# Fitting a helical minibinder to a glyoxalase-like domain

The target, a bacterial glyoxalase-like domain: MKLTYTILYVNNVTDSVEFYQKAFGIKPRFIHESGDYAEMETGEVILAFCAHNLARNIIKKSYLKASRDQLIGSQISFEPHNLKEAYETALENGAKSVSPPEVKPWGWESAILMDLEGHIVEIAKEIEV

The starting design, a 69-residue minibinder: NLSRAEIKKILKEYIEENNISPFSLFQQARASYDEAKKSKDKKEEKLGYEIYDVAFDLFREDAEARAKQ

Co-folded model of the target and the binder:
């Protein structure tokens, strides 16, 4: 079994696509003409956005929406070329800091952000000598 | 060259002729789009994108219809 897609349920797919492009430099690979679904160029595992109305039609259950006022218990992580530059670019483009860049004992630097709708996004990079 | 309406008609006929679900068609169209992106042919990539878009719309319509049952 392989992880192929991770899907964020969002209020506005188009705004999420634009945000991830500006904040994290991640380009879209597919934007459905309805505006209810999109996919990002994230490598082997595809990050996708699905509008709440479409998600409800598919899963037929209620769920708690992400919010900037109260974090939900999931995270996605990206590896940037330069962590400090990526962190500053994300903040300039509307991300909110949860934890600023911090060097970890295991030789990685990481920062924790919220996206436009309050989904948790980590950026992390191994420190080069 | 093919219109969106023409693509939609072809895909609906394909679903019926092969007795597959709109979900299965959507997955096949995604795989074809992946291959088209690997090509150096911009016309193939554009067509693959359009086919994927229509296939996803058929899936979306089916999901909506089933949610109302």
């Amino acid at each position: 079994m392989k992880l192929t897609y991770t899907i964020l349920y969002v209020n506005n797919v188009t705004d999420s696509v634009e945000f991830y492009q500006k904040a994290f430099g991640i380009k879209p690979r597919f934007i459905h003409e309805s505006g209810d679904y999109a996919e990002m160029e994230t490598g082997e595992v595809i990050l996708a956005f699905c509008a709440h109305n479409l998600a409800r039609n598919i899963i037929k259950k209620s769920y708690l929406k992400a919010s900037r006022d109260q974090l939900i218990g999931s995270q996605i992580s990206f590896e940037p070329h330069n962590l400090k530059e990526a962190y500053e670019t994300a903040l300039e483009n509307g991300a909110k800091s949860v934890s600023p860049p911090e060097v970890k004992p295991w030789g990685w630097e990481s920062a924790i952000l919220m996206d436009l709708e309050g989904h948790i996004v980590e950026i992390a990079k191994e420190i080069e000598v | 060259n093919l219109s969106r309406a023409e693509i939609k008609k072809i895909l609906k006929e394909y679903i019926e002729e092969n007795n597959i679900s709109p979900f299965s068609l959507f997955q096949q169209a995604r795989a074809s789009y992946d291959e088209a992106k690997k090509s150096k042919d911009k016309k193939e990539e554009k067509l693959g994108y359009e086919i994927y878009d229509v296939a996803f719309d058929l899936f979306r319509e089916d999901a909506e219809a089933r949610a109302k049952q």

The site on the target spans strands bearing Tyr5, Arg29, Phe30, Tyr37 and Glu39, a loop from His32 to Asp36, and a helical patch at Leu54, Asn57 and Ile58. Helix 2 of the binder brings charged side chains to the strands, while helix 3 runs past Phe30 and the loop to the helical patch.

All structures and binding outcomes here are computed estimates of how well the two proteins fit, and none has been tested by experiment. Each round edits the best design so far, called the reference, and is compared with it.

## The polar border and its surroundings

Round 1 puts lysine in place of Phe26 on helix 2, and is predicted to strengthen binding. The phenylalanine has no lasting contact with the target, and the lysine only grazes target Tyr5. Elsewhere, binder Ala63 settles against target Asn57, while binder Arg30 loses its hydrogen bonds to target Tyr5 and Tyr37. These shifts do not clearly explain the gain. Lys26 is carried forward.

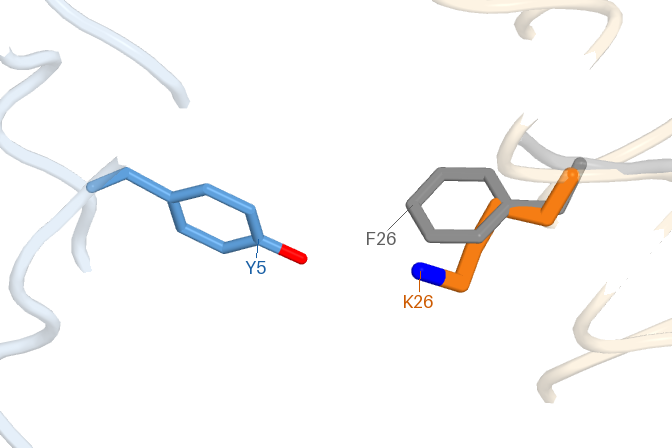
Lysine in place of Phe26 near target Tyr5, with the old side chain gray, the new one orange and target residues blue. These views use one predicted model apiece and draw its polar contacts as dashes; a bond that most other predictions lack is treated as absent in the text.

Round 2 combines isoleucine in place of Lys26, glutamine in place of Asp53, methionine in place of Arg60 and glutamine in place of Glu64. Predicted binding stays about the same. On helix 3, Gln53 removes a negative charge beside target Glu33 and adds a hydrogen bond to the backbone of target Ile31. Met60, however, gives up the salt bridge to target Asp36, and positions 26 and 64 make little or no contact. Gains and losses may cancel, and the reference stands.

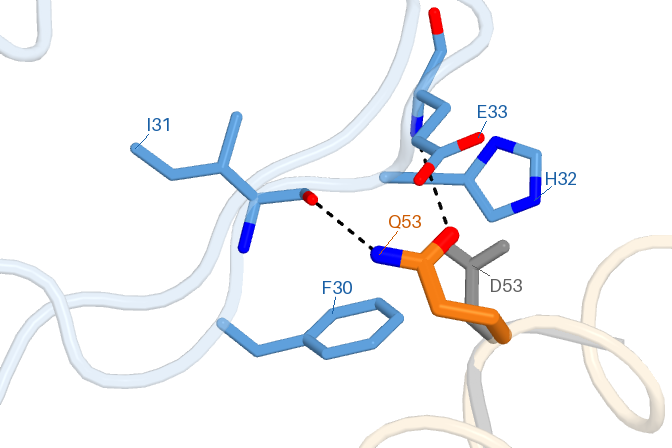
Glutamine in place of Asp53, with target Phe30, Ile31, His32 and Glu33.

Round 3 brings asparagine in place of Arg4, tyrosine in place of Arg30, lysine in place of Arg60 and proline in place of Ala67. Together they are predicted to weaken binding. Salt bridges disappear between binder Arg4 and target Glu33, and between binder Arg30 and target Glu39, although Lys60 still pairs with target Asp36. Pro67, a poor helix former, loses the packing against target Asn57. Lost charge pairing is a plausible cause, but no single edit can be blamed, and none is kept.

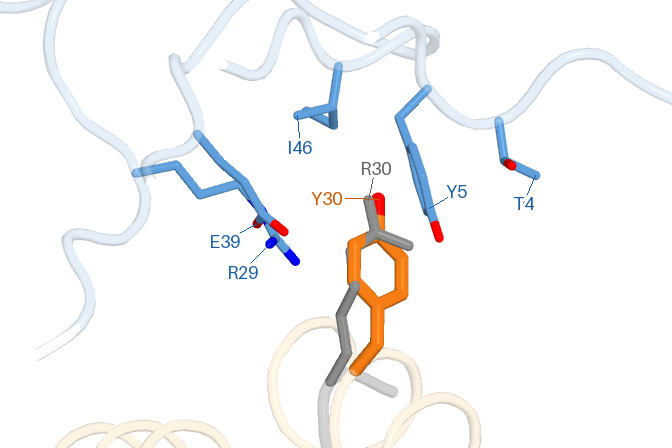
Tyrosine in place of Arg30, with target residues including Tyr5, Arg29 and Glu39.

With alanine in place of Ile15, round 4 leaves predicted binding essentially unchanged. Neither side chain at this helix 1 position engages the target, so the reference keeps its isoleucine.

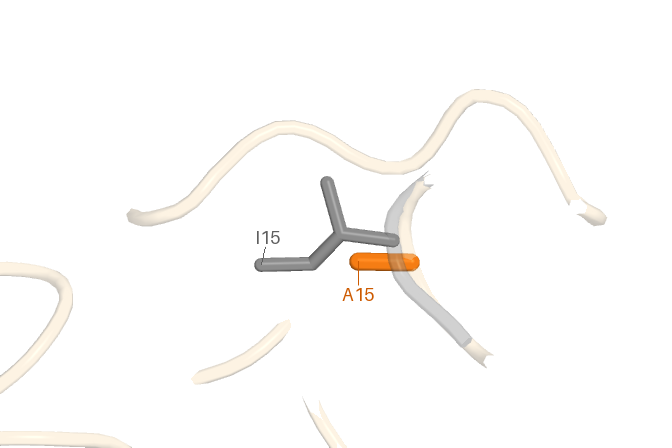
Alanine in place of Ile15, with no target residue near enough to draw.

Round 5 tries glutamate in place of Asp34 on helix 2, which is predicted to weaken binding. Both acids form a salt bridge with target Arg29, so the contacts leave the result unexplained. The longer, more flexible glutamate may cost more to hold in position. Asp34 stays.

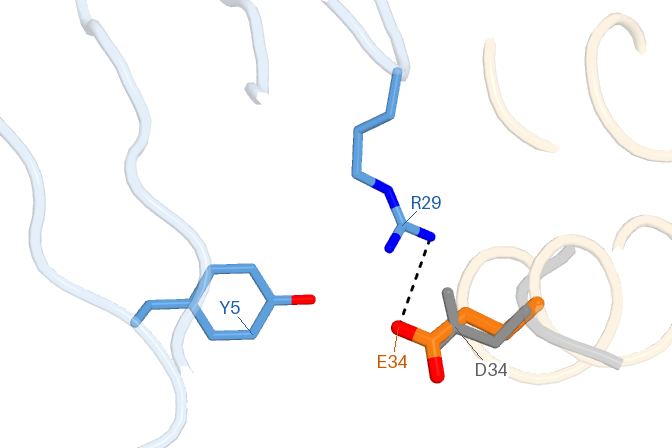
Glutamate in place of Asp34, with target Tyr5 and Arg29.

## The aromatic face of helix 3

In round 6, glutamine in place of Phe56 is predicted to weaken binding greatly. The phenylalanine rests against target His32, Tyr37 and Leu54, where loop, strand and helix meet. The edited binder cannot be placed reliably on the target, so its contacts are unknown. A polar amide is probably a poor substitute for a broad nonpolar ring here, and the edit is dropped.

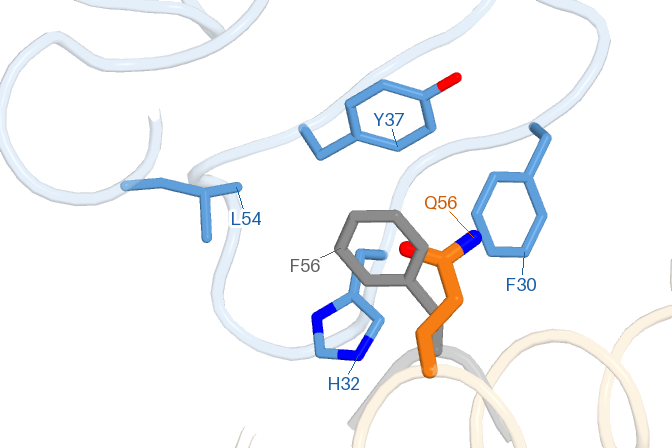
Glutamine in place of Phe56, with target Phe30, His32, Tyr37 and Leu54.

Round 7 sets glutamine in place of Tyr49, leucine in place of Phe59, lysine in place of Arg60 and tyrosine in place of Arg66. Binding is predicted to weaken sharply. In the reference, binder Tyr49 lies on target Phe30 and hydrogen bonds to the backbone of target Ile31, while binder Phe59 covers target Ile58. Removing both rings may be the main cost, but no dependable model of the new complex emerges to show it. The reference is retained.

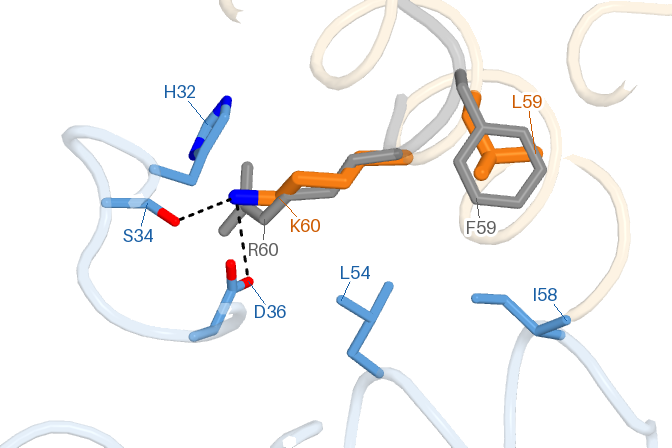
Lysine in place of Arg60 and leucine in place of Phe59, with target His32, Ser34, Asp36, Leu54 and Ile58.

Methionine in place of Tyr52, in round 8, is predicted to weaken binding by a wide margin. The tyrosine lies against target Phe30 and Glu39 and hydrogen bonds to the glutamate. Methionine, with no hydroxyl, keeps only the Phe30 contact. Among other losses, binder Arg30 no longer pairs with target Glu39, suggesting that this acid is left short of polar partners. Tyr52 remains.

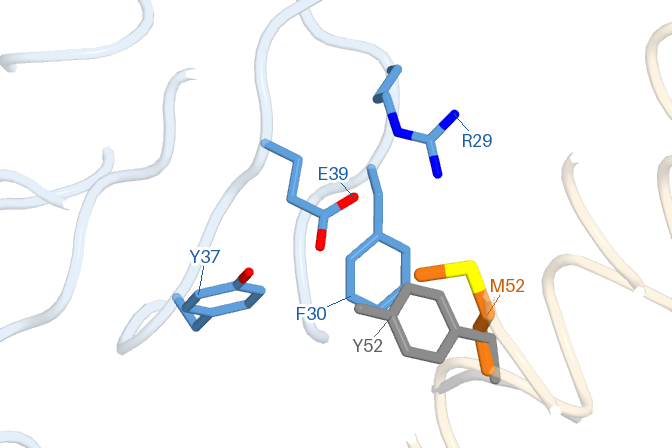
Methionine in place of Tyr52, with target Arg29, Phe30, Tyr37 and Glu39.

Round 9 puts isoleucine in place of Phe56, and binding is predicted to weaken greatly. Isoleucine touches target Phe30, His32 and Tyr37 but misses Leu54, and the salt bridge from binder Arg30 to target Glu39 is lost. Taken with round 6, this suggests that the position needs the reach and flat shape of a ring as well as nonpolar character. Phe56 is kept.

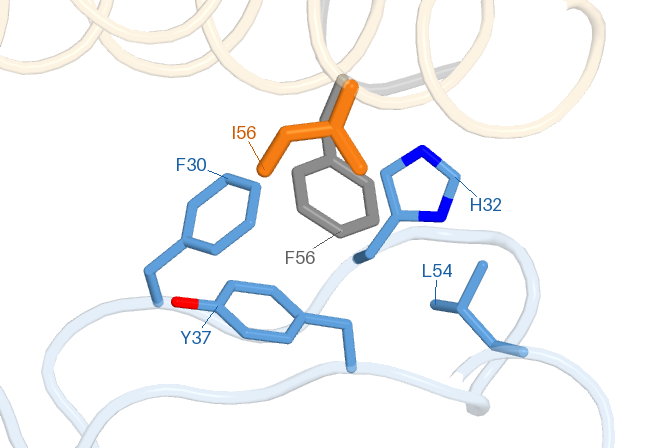
Isoleucine in place of Phe56, with target Phe30, His32, Tyr37 and Leu54.

## Along helix 3 and the target's His32 loop

Round 10 introduces tryptophan in place of Phe23, lysine in place of Gln27, glutamine in place of Asp53 and glutamine in place of Arg66. The set is predicted to strengthen binding. Gln53 again relieves the like-charge pairing with target Glu33 and bonds to the backbone of target Ile31. Gln66 hydrogen bonds to target Lys60, which the positively charged arginine only brushes. Trp23 and Lys27 make no persistent contact, though binder Arg30 regains its hydrogen bond to target Tyr5 and binder Tyr33 meets target Phe30.

Neutral amides plausibly suit these charged neighbors, but the credit cannot be divided, and Gln53 also appears in round 2 without a net gain. All four edits enter the reference.

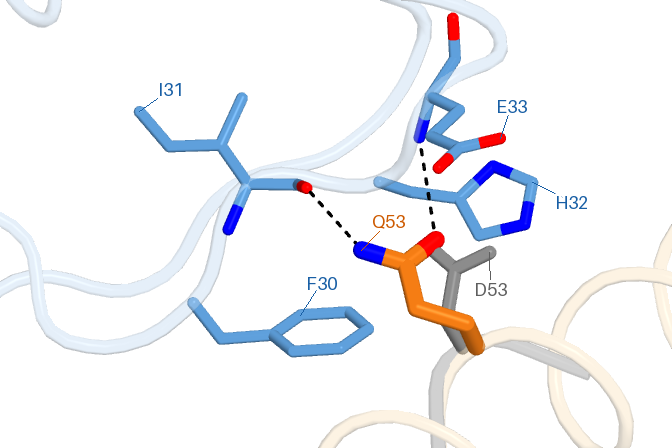
Glutamine in place of Asp53, beside target Phe30, Ile31, His32 and Glu33.

In round 11, serine in place of Asp57 is predicted to strengthen binding. Aspartate simply leans on target His32, whereas serine forms a hydrogen bond with it. A small, uncharged hydroxyl may fit this acidic loop better, outweighing the lost contact between binder Tyr33 and target Phe30. Ser57 is carried forward.

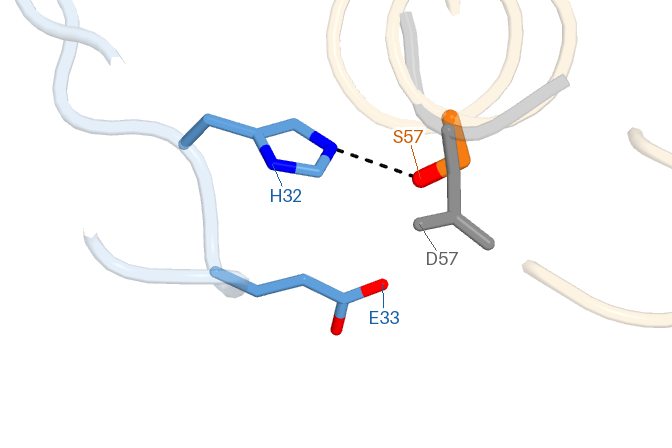
Serine in place of Asp57, with target His32 and Glu33.

Round 12 tries leucine in place of Tyr52, an edit predicted to weaken binding. Like methionine, leucine keeps target Phe30 but loses target Glu39. Binder Lys26 now forms a salt bridge with that glutamate, while binder Arg30 lets go of target Tyr5. The new bridge might explain why the loss is milder than in round 8, although the references differ. The tyrosine stays.

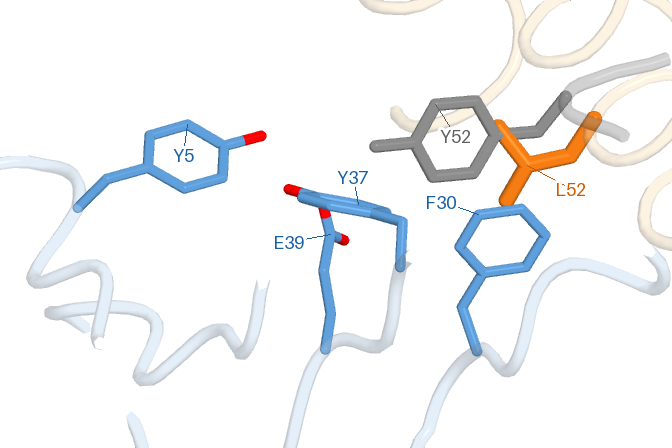
Leucine in place of Tyr52, with target Tyr5, Phe30, Tyr37 and Glu39.

Lysine in place of Arg60, alone in round 13, makes little difference to predicted binding. It preserves the contact with target Ser34 and the salt bridge to target Asp36, and also touches target Leu54. Either positive side chain seems to serve, which points to other edits as the cause of the losses in rounds 3 and 7. Arg60 is retained.

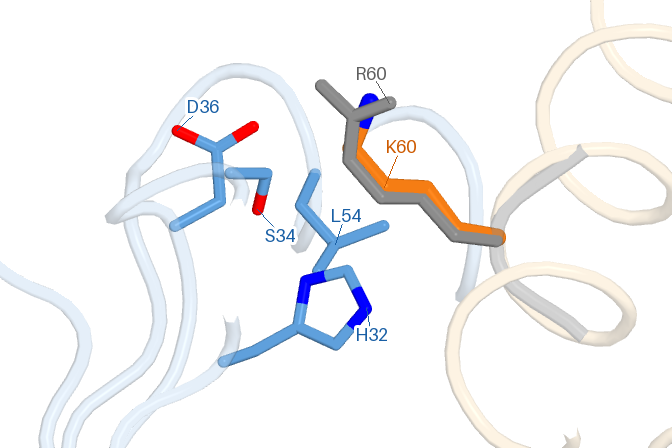
Lysine in place of Arg60, with target His32, Ser34, Asp36 and Leu54.

Round 14 puts arginine in place of Ala65, and predicted binding holds about level. Neither residue, near the end of helix 3, keeps contact with the target. The edit is not adopted.

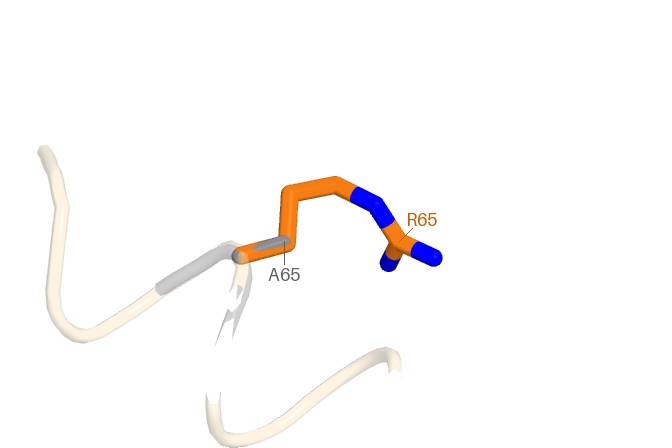
Arginine in place of Ala65, with no target residue close enough to show.

## Around target Arg29

Round 15 combines glutamine in place of Arg30, glutamine in place of Asp34, leucine in place of Tyr49 and methionine in place of Phe59. These are predicted to weaken binding severely. Gln30 loses the hold on target Tyr5, and Gln34 cannot form the salt bridge to target Arg29. Leu49 still meets target Phe30 but has no hydroxyl for the backbone of target Ile31, and Met59 scarcely reaches target Ile58. Each loss could contribute, and the set is discarded.

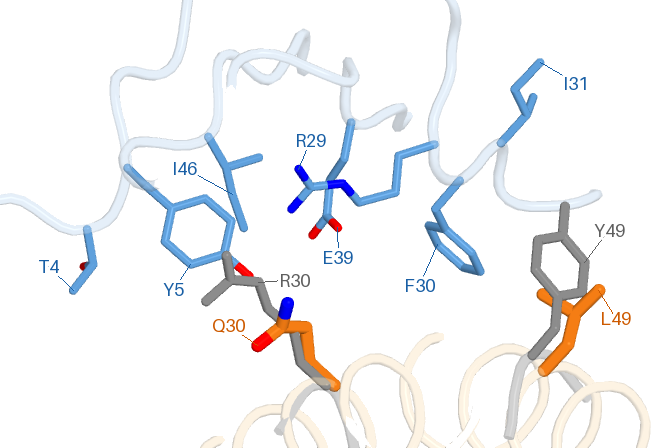
Glutamine in place of Arg30 and leucine in place of Tyr49, with target residues including Tyr5, Phe30, Ile31 and Glu39.

In round 16, arginine in place of Lys37 leaves predicted binding much as it is. Both side chains reach from helix 2 to pair with target Glu41. Arginine also approaches the like charge of target Arg29, at no evident net cost. Lys37 stays.

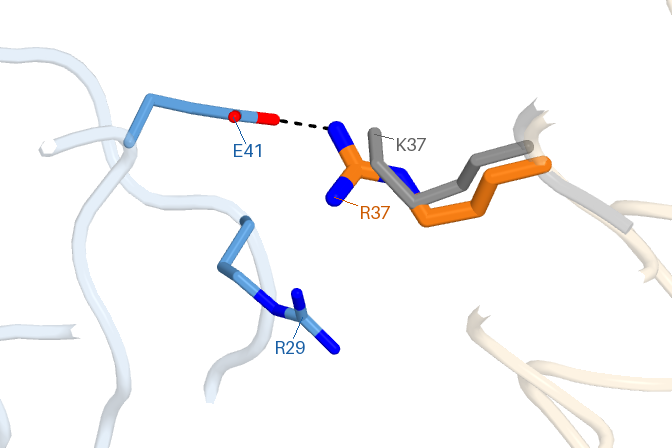
Arginine in place of Lys37, with target Arg29 and Glu41.

## The whole interface

The best design is the reference produced in round 11: NLSRAEIKKILKEYIEENNISPWSLKKQARASYDEAKKSKDKKEEKLGYEIYQVAFSLFREDAEAQAKQ

It carries Trp23, Lys26, Lys27, Gln53, Ser57 and Gln66. Together these edits are predicted to strengthen binding greatly over the start, with a confidently modelled interface.

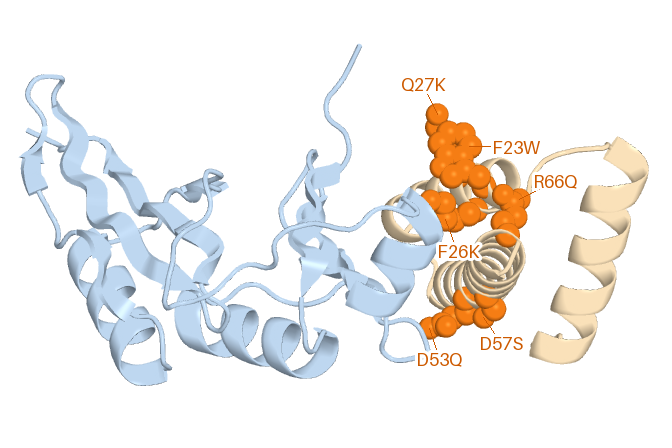
The final complex, with the target pale blue, the binder pale orange and side chains that differ from the start as orange spheres.

The predictions favor an aromatic core on binder helix 3, with Phe56 spanning target His32, Tyr37 and Leu54, and Tyr52 offering a ring to target Phe30 and a hydroxyl to target Glu39. Binder Tyr49 and Phe59 appear to extend this core, though they are edited only in groups. Beside target His32 and Glu33, the preference is for neutral hydrogen-bonding groups: Ser57 and, less certainly, Gln53.

Around the core, the favored design matches charges, with aspartate at 34 for target Arg29, and lysine or arginine at 37 and 60 for target Glu41 and Asp36. The predictions argue against replacing the central rings with aliphatic or amide side chains, lengthening Asp34 to glutamate, or leaving an acid at binder position 57.